The target is a LexA family transcriptional regulator from Bacteroidota.

Target sequence: MSYFKLNLKTLRKHKSLSQSALSDELSLTRSTLSAYENGSAEPNFKTLMRISDFFKVNIDRLLRQDMSKLTDLELKKIEEGYDVDLRGKHLRILATTVDHDNNEQIELVPTEAKAGYTAGYSDPEFISELPRLSLPFLDQNRKHRVFPISGDSMPPIPHGSLVIGEYLDDWSQLNERQPYIVVTREDGIVLKNIVDRVTKDGVLELHSTNPEYESYEVHIKDVLEIWRFVHFISKDIPDHNLNNAELSKQVSLLQRDVRKLMDKEK

Starting binder: MRVNPRDPALEYEGIDGEPLYLFILSSFDEISFVFLNPDGDWIEVSVPRSSPLEEILEALAEGLLEYYRRRRR

Modelled complex:
Amino acid sequence: MSYFKLNLKTLRKHKSLSQSALSDELSLTRSTLSAYENGSAEPNFKTLMRISDFFKVNIDRLLRQDMSKLTDLELKKIEEGYDVDLRGKHLRILATTVDHDNNEQIELVPTEAKAGYTAGYSDPEFISELPRLSLPFLDQNRKHRVFPISGDSMPPIPHGSLVIGEYLDDWSQLNERQPYIVVTREDGIVLKNIVDRVTKDGVLELHSTNPEYESYEVHIKDVLEIWRFVHFISKDIPDHNLNNAELSKQVSLLQRDVRKLMDKEK
Amino acid sequence: MRVNPRDPALEYEGIDGEPLYLFILSSFDEISFVFLNPDGDWIEVSVPRSSPLEEILEALAEGLLEYYRRRRR
Repeated sequence: MSYFKLNLKTLRKHKSLSQSALSDELSLTRSTLSAYENGSAEPNFKTLMRISDFFKVNIDRLLRQDMSKLTDLELKKIEEGYDVDLRGKHLRILATTVDHDNNEQIELVPTEAKAGYTAGYSDPEFISELPRLSLPFLDQNRKHRVFPISGDSMPPIPHGSLVIGEYLDDWSQLNERQPYIVVTREDGIVLKNIVDRVTKDGVLELHSTNPEYESYEVHIKDVLEIWRFVHFISKDIPDHNLNNAELSKQVSLLQRDVRKLMDKEK
Repeated sequence: MRVNPRDPALEYEGIDGEPLYLFILSSFDEISFVFLNPDGDWIEVSVPRSSPLEEILEALAEGLLEYYRRRRR
């Protein structure tokens, strides 16, 4: 099993590059780079060597090590040639659905289940009764779950958004550069940035991106689960004046153009 | 309670006569567009959140073209 597609995306995001920018750097089209990141295509050896040289990551690590679990500091140390221990230091057991169907196992926590989730998160029967989504584009080597997030404390995420979380099994890997879904005993399911103060005084410090909200502390024993924020799901394009109807019109126009192009290519 | 597994996606009629699903997935710094078919094949393209509308439309076009190229016989 290869971690290449996951590592390519991780390394691109670490350098703050868009798909367009990275493809230009590697002399690839954006569509080719997208195919590498989603696993529908693999680079030839020449291209793989260019990717390895660009990120300064040897090919063995690029293929065989899950770099998405690394902090930005650890990624920087790898670029500088330091040896980094990548095994987790703290194991937690996630309650999940029984894999009888061997299908997508992306549970959705509906709003009406939010209150019960703090008691049900560790109960396989509770989890098995949650609705499921089919999200085949997510990394099948990682456990994901979808959470409803309320409030306006984390712009640009709208109130009531469905947020995709990736299970965090080793809490020592928390970092301040990404938000997390934190399941807490008292406040339930929240989305926050985390400052890890566990070694100092046993707390996580939870921060909002909205400056009107003050940070607060949660004792680590009151934290039930932590999930990495991956995406929120939208029905429009955020931060743009392009509503659902206008988007649908644009997609229809693009499909017509694609049909014409594909007909010429026959 | 049941949720259609594609319910969070936008759904269109594809030029191949099959449903075309589009997920719009956002992070704090990127917007990703995932075109998905009923068979589970998919194409993802991403742009920075700060991208102008023209770059977003270009990304959608590139993703859609690649999506259909992969479905051709």

All structures here are computed models, and the binding outcomes are predictions drawn from them rather than measurements.

## Design 1: positions 1, 27 and 53

With the binder carrying M1R, S27A and L53N, the predicted complex appears about as stable as the starting design, which remains the running best. Arg1 gives up the contact that methionine makes with the target's Pro131. Ala27, like serine, only grazes the target strand from Phe229 to His231. In the binder's helix, Asn53 gains a hydrogen bond to the backbone of target His240, so a small gain may offset a small loss.

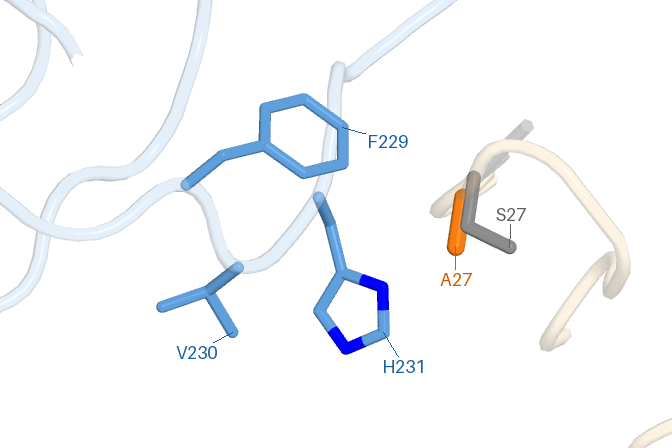
The binder's S27A swap beside target Phe229, Val230 and His231, with the old side chain gray, the new one orange and target residues blue. These views use one predicted model apiece and draw its polar contacts as dashes; the description keeps to bonds found in a majority of the models.

## Design 2: positions 22, 24 and 55

The swaps L22G, I24Q and E55A are predicted to be strongly destabilizing for binding, and are dropped. The binder cannot be placed reliably, so its new contacts are unknown. In the running best, Ile24 in the second strand pairs backbone to backbone with the target's Ser234 and rests against Asp236, while Leu22 and Glu55 make little or no contact. Glycine and glutamine both favor strands less than the residues they replace, which may undermine that pairing.

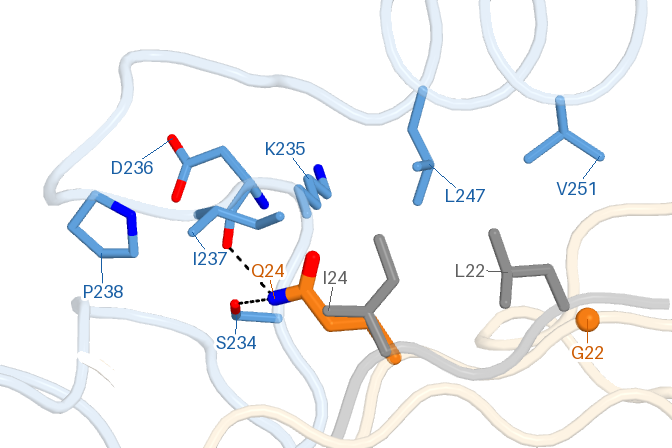
I24Q and L22G, with target residues Ser234 to Pro238, Leu247 and Val251.

## Design 3: positions 3, 24 and 64

The binder bearing V3F, I24N and L64Y is expected to engage the target far less tightly than the running best, which stays. Phe3 loses valine's hold on target Pro131 and Leu133. Tyr64 meets the same target residues as leucine, but binder Ile15 lets go of Gln255 and Arg259 on the target helix. Asn24 keeps the Ser234 pairing and even bonds to the target's Asp236 backbone. Both polar replacements of Ile24 thus accompany large setbacks, hinting that a branched hydrophobic residue suits this strand, though neither is tested alone.

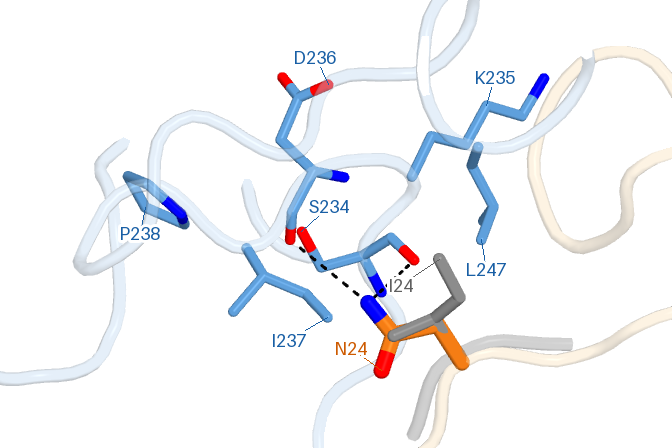
I24N, with target residues Ser234 to Pro238 and Leu247.

## Design 4: positions 57 and 61

Carrying L57W and A61V, the modelled complex appears as stable as the running best, and neither swap is kept. Both enlarge side chains on the binder's helix, yet Trp57 still meets only the target's Gln250, and Val61 only Leu254. The binder settles into a different position, apparently accommodating the bulk without profiting from it.

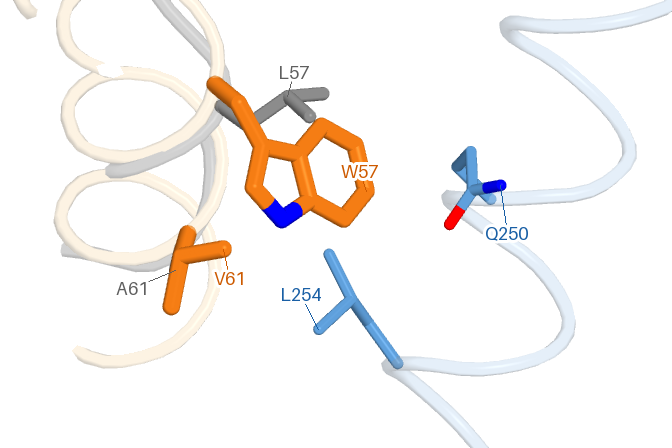
L57W and A61V near target Gln250 and Leu254, with the old binder laid onto the new pose.

## Design 5: positions 8, 46 and 49

For P8W, S46H and R49H, the predicted verdict is destabilizing, and the running best stands. In the binder's opening loop, Trp8 trades proline's contacts with target Leu133 and Ile233 for Leu108 and Leu162. Position 46 has no lasting contact either way. Arg49 lies against the target's Pro156 and Pro238 and forms a salt bridge with Asp239. Histidine, shorter and mostly uncharged, only brushes that region, a plausible source of the loss.

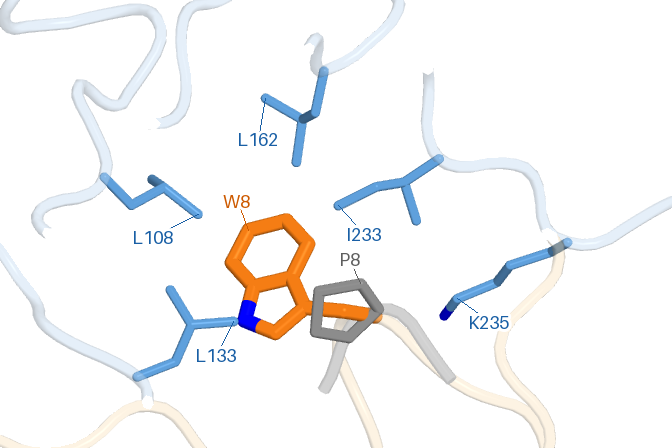
P8W among target Leu108, Leu133, Leu162, Ile233 and Lys235.

## Design 6: positions 2 and 46

The binder bearing R2E and S46E is predicted to engage the target as tightly as the running best does, so it is set aside. Arg2 skims the target's Pro131, and Glu2 makes similarly faint contact around Arg132. Glu46, in the fourth strand, finds no steady partner. Charge probably matters little at such peripheral positions.

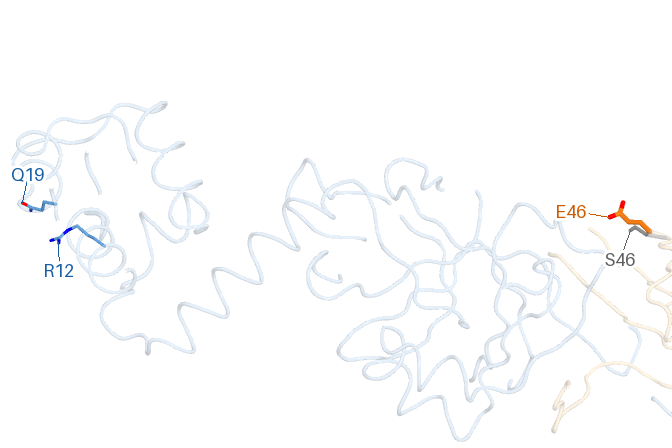
S46E, with the target's Arg12 and Gln19.

## Design 7: positions 60 and 65

With L60R and L65D, the computed complex appears as stable as the running best, which is retained. Asp65 loses leucine's hydrophobic packing against target Val258 and Leu261, while Arg60, like Leu60, makes only glancing contacts. The binder repositions, bringing its Tyr12 onto target Leu254 and its Ile15 onto Leu261 and Met262, which may compensate.

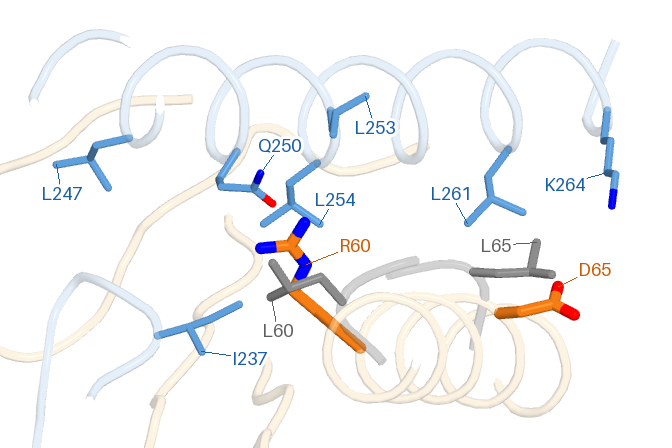
L65D and L60R, with target residues including Gln250, Leu254, Leu261 and Lys264.

## Design 8: positions 13, 28 and 44

The swaps E13N, F28W and E44D come out neutral for predicted binding and are not adopted. Asn13 preserves the hydrogen bond to target Gln255, as expected for a bond made through the binder's backbone. Position 44 stays out of contact. Phe28 sits on a loop against the target's Pro156, Ile157, Pro179 and Phe229. Tryptophan keeps these and adds Met154, so this hydrophobic pocket seems to have room for a larger ring.

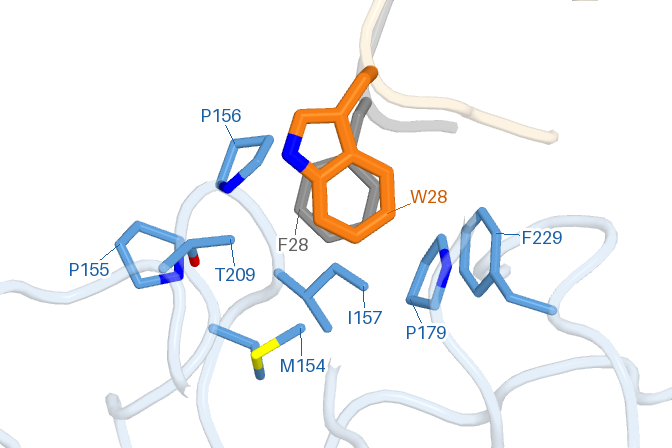
F28W among target residues including Met154, Pro156, Ile157, Pro179 and Phe229.

## Design 9: positions 12 and 15

The binder bearing Y12I and I15F is predicted to engage the target more tightly than the running best, and takes its place. In the first strand, Ile12 makes lighter contact than tyrosine, which leans on target Ser248 and Val251. In the following loop, Phe15 keeps isoleucine's contacts with the target's Gln255 and Arg259, adds Val258, and moves its backbone hydrogen bond from Gln255 to Arg259. The ring may cover the target helix better, although the two swaps cannot be credited separately.

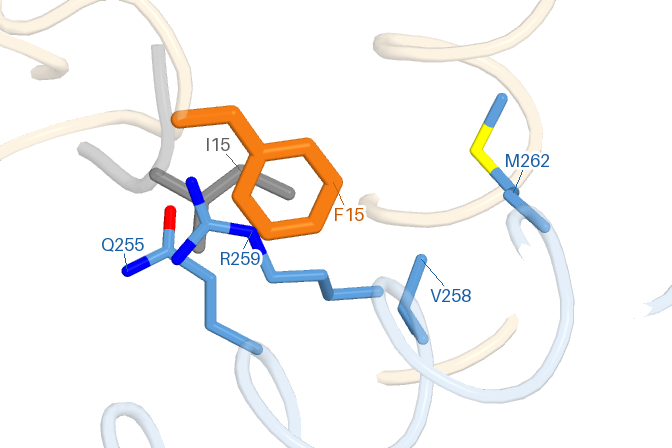
I15F beside target Gln255, Val258, Arg259 and Met262.

## Design 10: positions 8, 56 and 61

Carrying P8L, I56K and A61K, the modelled complex appears more stable than the running best, and all three swaps are carried forward. Leu8 exchanges proline's backbone hydrogen bond to target Lys235 for hydrophobic contact with Leu108 and Ile233. Lys56 gives up the target's Ile237 but hydrogen-bonds to His240. Lys61 lies against target Leu254, which alanine now scarcely reaches, presumably using the nonpolar stem of its side chain. Binder Met1 also pairs its backbone with target Arg132. Any of these could contribute.

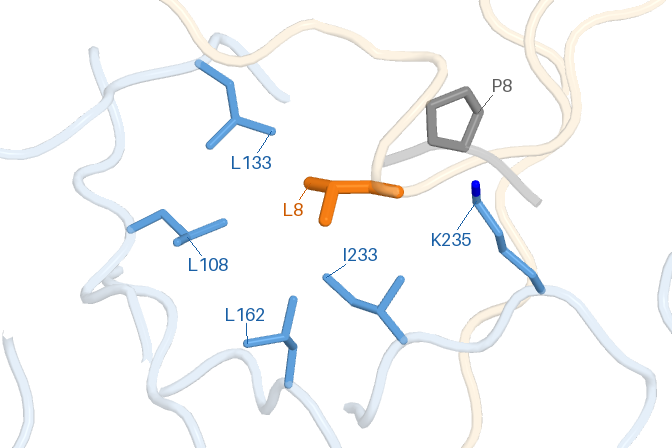
P8L among target Leu108, Leu133, Leu162, Ile233 and Lys235.

## Design 11: positions 31, 52 and 68

For I31V, P52S and Y68E, the predicted verdict is neutral, leaving the running best unchanged. Val31 keeps the contact with target Pro238, and position 52 stays marginal. Tyr68, late in the binder's helix, hydrogen-bonds to the target's Gln255 and Arg259 and covers Val258 and Met262. Glutamate retains only Met262. Binder Phe15, whose contacts have loosened in the running best, returns to the vacated surface and may make up the difference.

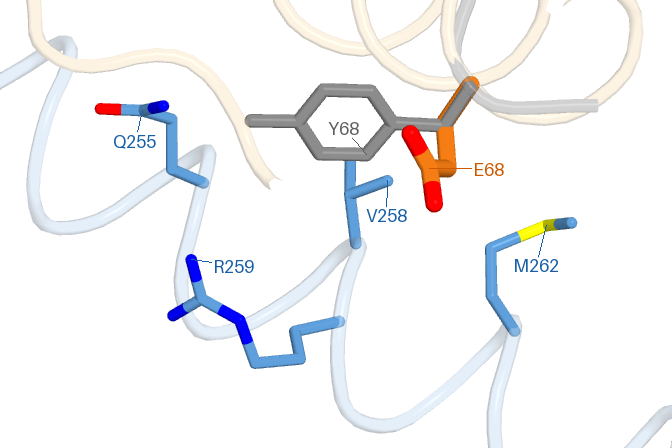
Y68E beside target Gln255, Val258, Arg259 and Met262.

## Design 12: positions 61 and 65

The binder bearing K61R and L65N is expected to hold the target as tightly as the running best does, and is not kept. Arg61, also long and positively charged, takes over lysine's contact with target Leu254. Asn65 stays against the target's Val258 but loses Met262. As with aspartate earlier, position 65 seems to tolerate a small polar residue.

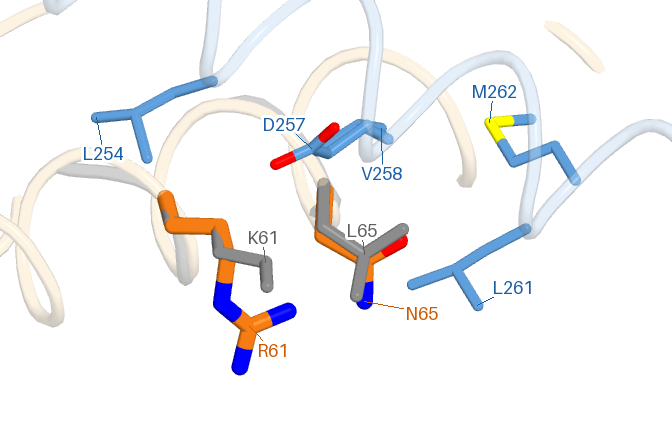
K61R and L65N along target Leu254, Asp257, Val258, Leu261 and Met262.

## Design 13: positions 2, 23 and 52

With R2K, F23Y and P52N, the predicted complex appears as stable as the running best, which stays. Lys2 lacks the hydrogen bond that arginine now makes to target Gln105, and Asn52 only brushes His240. In the second strand, Tyr23 rests on the target's Leu135 and Phe137 just as phenylalanine does, and its hydroxyl finds no evident partner.

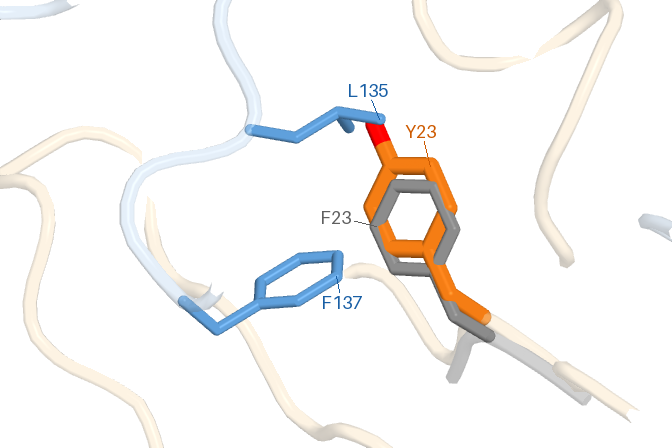
F23Y against target Leu135 and Phe137.

## Design 14: positions 1, 23 and 27

The swaps M1G, F23W and S27T are predicted to stabilize binding, and this design becomes the running best. Gly1 loses the contact with target Pro131 but keeps the Arg132 pairing, which needs no side chain. Thr27 remains as lightly engaged as serine. Trp23 keeps the target's Leu135, leaves Phe137 and reaches Leu133 and Ile233, while binder Leu8 withdraws from Leu108 and Ile233. The broader ring may fill this hydrophobic patch better than phenylalanine or tyrosine, though its effect is not isolated.

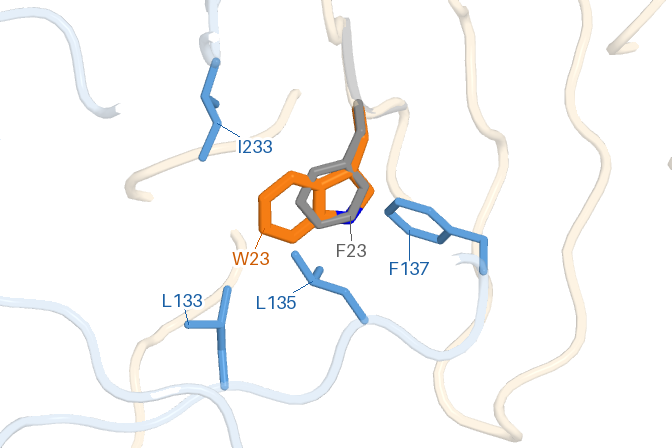
F23W among target Leu133, Leu135, Phe137 and Ile233.

## Design 15: positions 15, 31 and 72

The binder bearing F15W, I31V and R72K is predicted to engage the target as tightly as the running best does, and is passed over. Trp15 lies more fully against target Arg259 and Met262 than phenylalanine, and Val31 again keeps Pro238. Near the binder's end, Lys72 still touches the target's Met262 but loses arginine's hydrogen bond to that backbone and its salt bridge with Glu265. The changes may cancel.

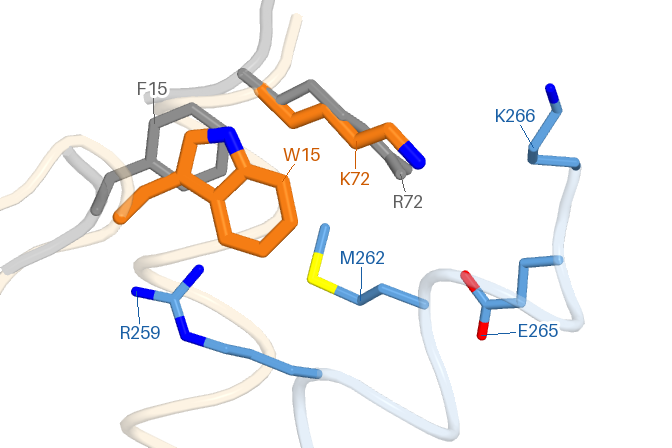
R72K and F15W near target Arg259, Met262, Glu265 and Lys266.

## Design 16: positions 6, 28 and 61

Carrying R6H, F28Y and K61F, the modelled complex appears less stable than the running best, and the swaps are discarded. His6 keeps the backbone hydrogen bond to target Lys235. Tyr28 trades the target's Phe229 for Thr209, perhaps because its hydroxyl suits the pocket poorly. Phe61 spreads beyond target Leu254 to Asp257, Val258 and Leu261, but binder Leu57, Leu64 and Tyr68 each lose contact along that helix. The ring may crowd its neighbors, and the contacts do not settle which swap is responsible.

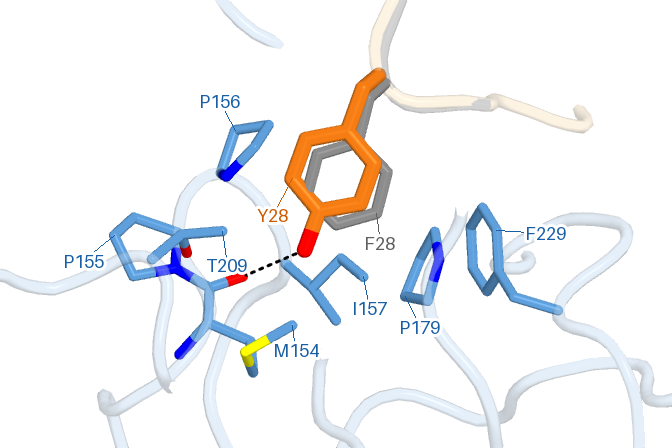
F28Y among target residues including Pro156, Ile157, Pro179, Thr209 and Phe229.

## Design 17: positions 15, 42 and 60

For F15L, W42Y and L60M, the predicted verdict is neutral, and the running best stands. Tyr42, in the fourth strand, covers target Pro136 and Phe137 as tryptophan does, and Met60 keeps Leu254. Leu15 settles against the target's Gln255, Val258 and Arg259, while binder Tyr68 loses its packing against the last two. Positions 15 and 68 again seem to share this surface.

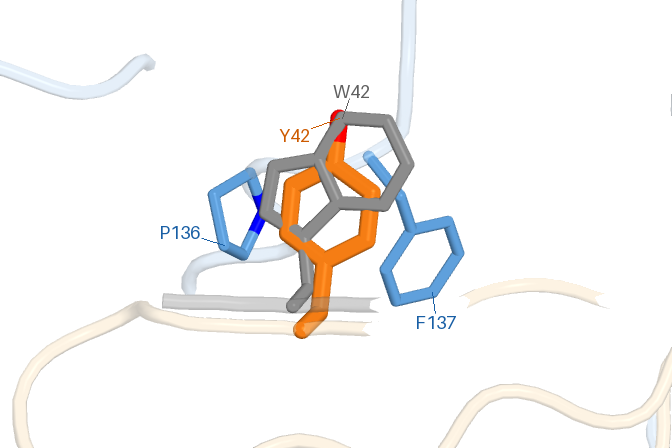
W42Y against target Pro136 and Phe137.

## What the target wants

Design 14 is the overall best, with a confidently modelled interface and predicted binding far better than the start. It carries M1G, P8L, Y12I, I15F, F23W, S27T, I56K and A61K.

Final binder: GRVNPRDLALEIEGFDGEPLYLWILSTFDEISFVFLNPDGDWIEVSVPRSSPLEEKLEALKEGLLEYYRRRRR

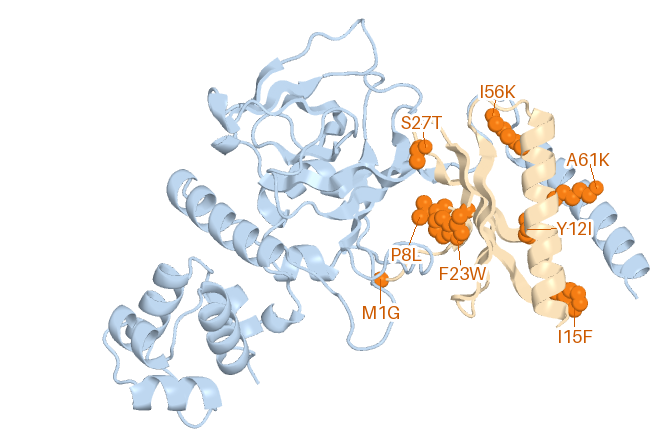
The whole final complex, with the target pale blue, the binder pale orange and side chains that differ from the start shown as orange spheres.

The predictions favor a binder strand that pairs with the target's sheet, Ile24 with Ser234 and Ser26 with Phe232, amid hydrophobic side chains. Binder Trp23, Leu25, Val34, Leu36 and an aromatic residue at 42 cover the target surface formed by Leu133, Leu135, Pro136, Phe137 and Ile233. Binder Val3 holds the loop around target Pro131, and phenylalanine or tryptophan at 28 suits the pocket by target Phe229.

Along the target helix, the models favor hydrophobic residues at binder positions 12 and 15 and a long, flexible side chain at 61, with Leu64 and Tyr68 adding cover. Polar partners complete the interface: binder Arg49 for target Asp239, Lys56 for His240, and Arg69 and Arg72 for Glu265. Binder positions 2, 44, 52 and 65 appear tolerant.

Because every swap is tested in company, the warnings are provisional. The predictions argue most strongly against disturbing the second strand with a polar residue at 24 or glycine at 22. They also suggest avoiding the loss of Arg49, tyrosine at 28, and bulky rings at 3, 8, 61 and 64.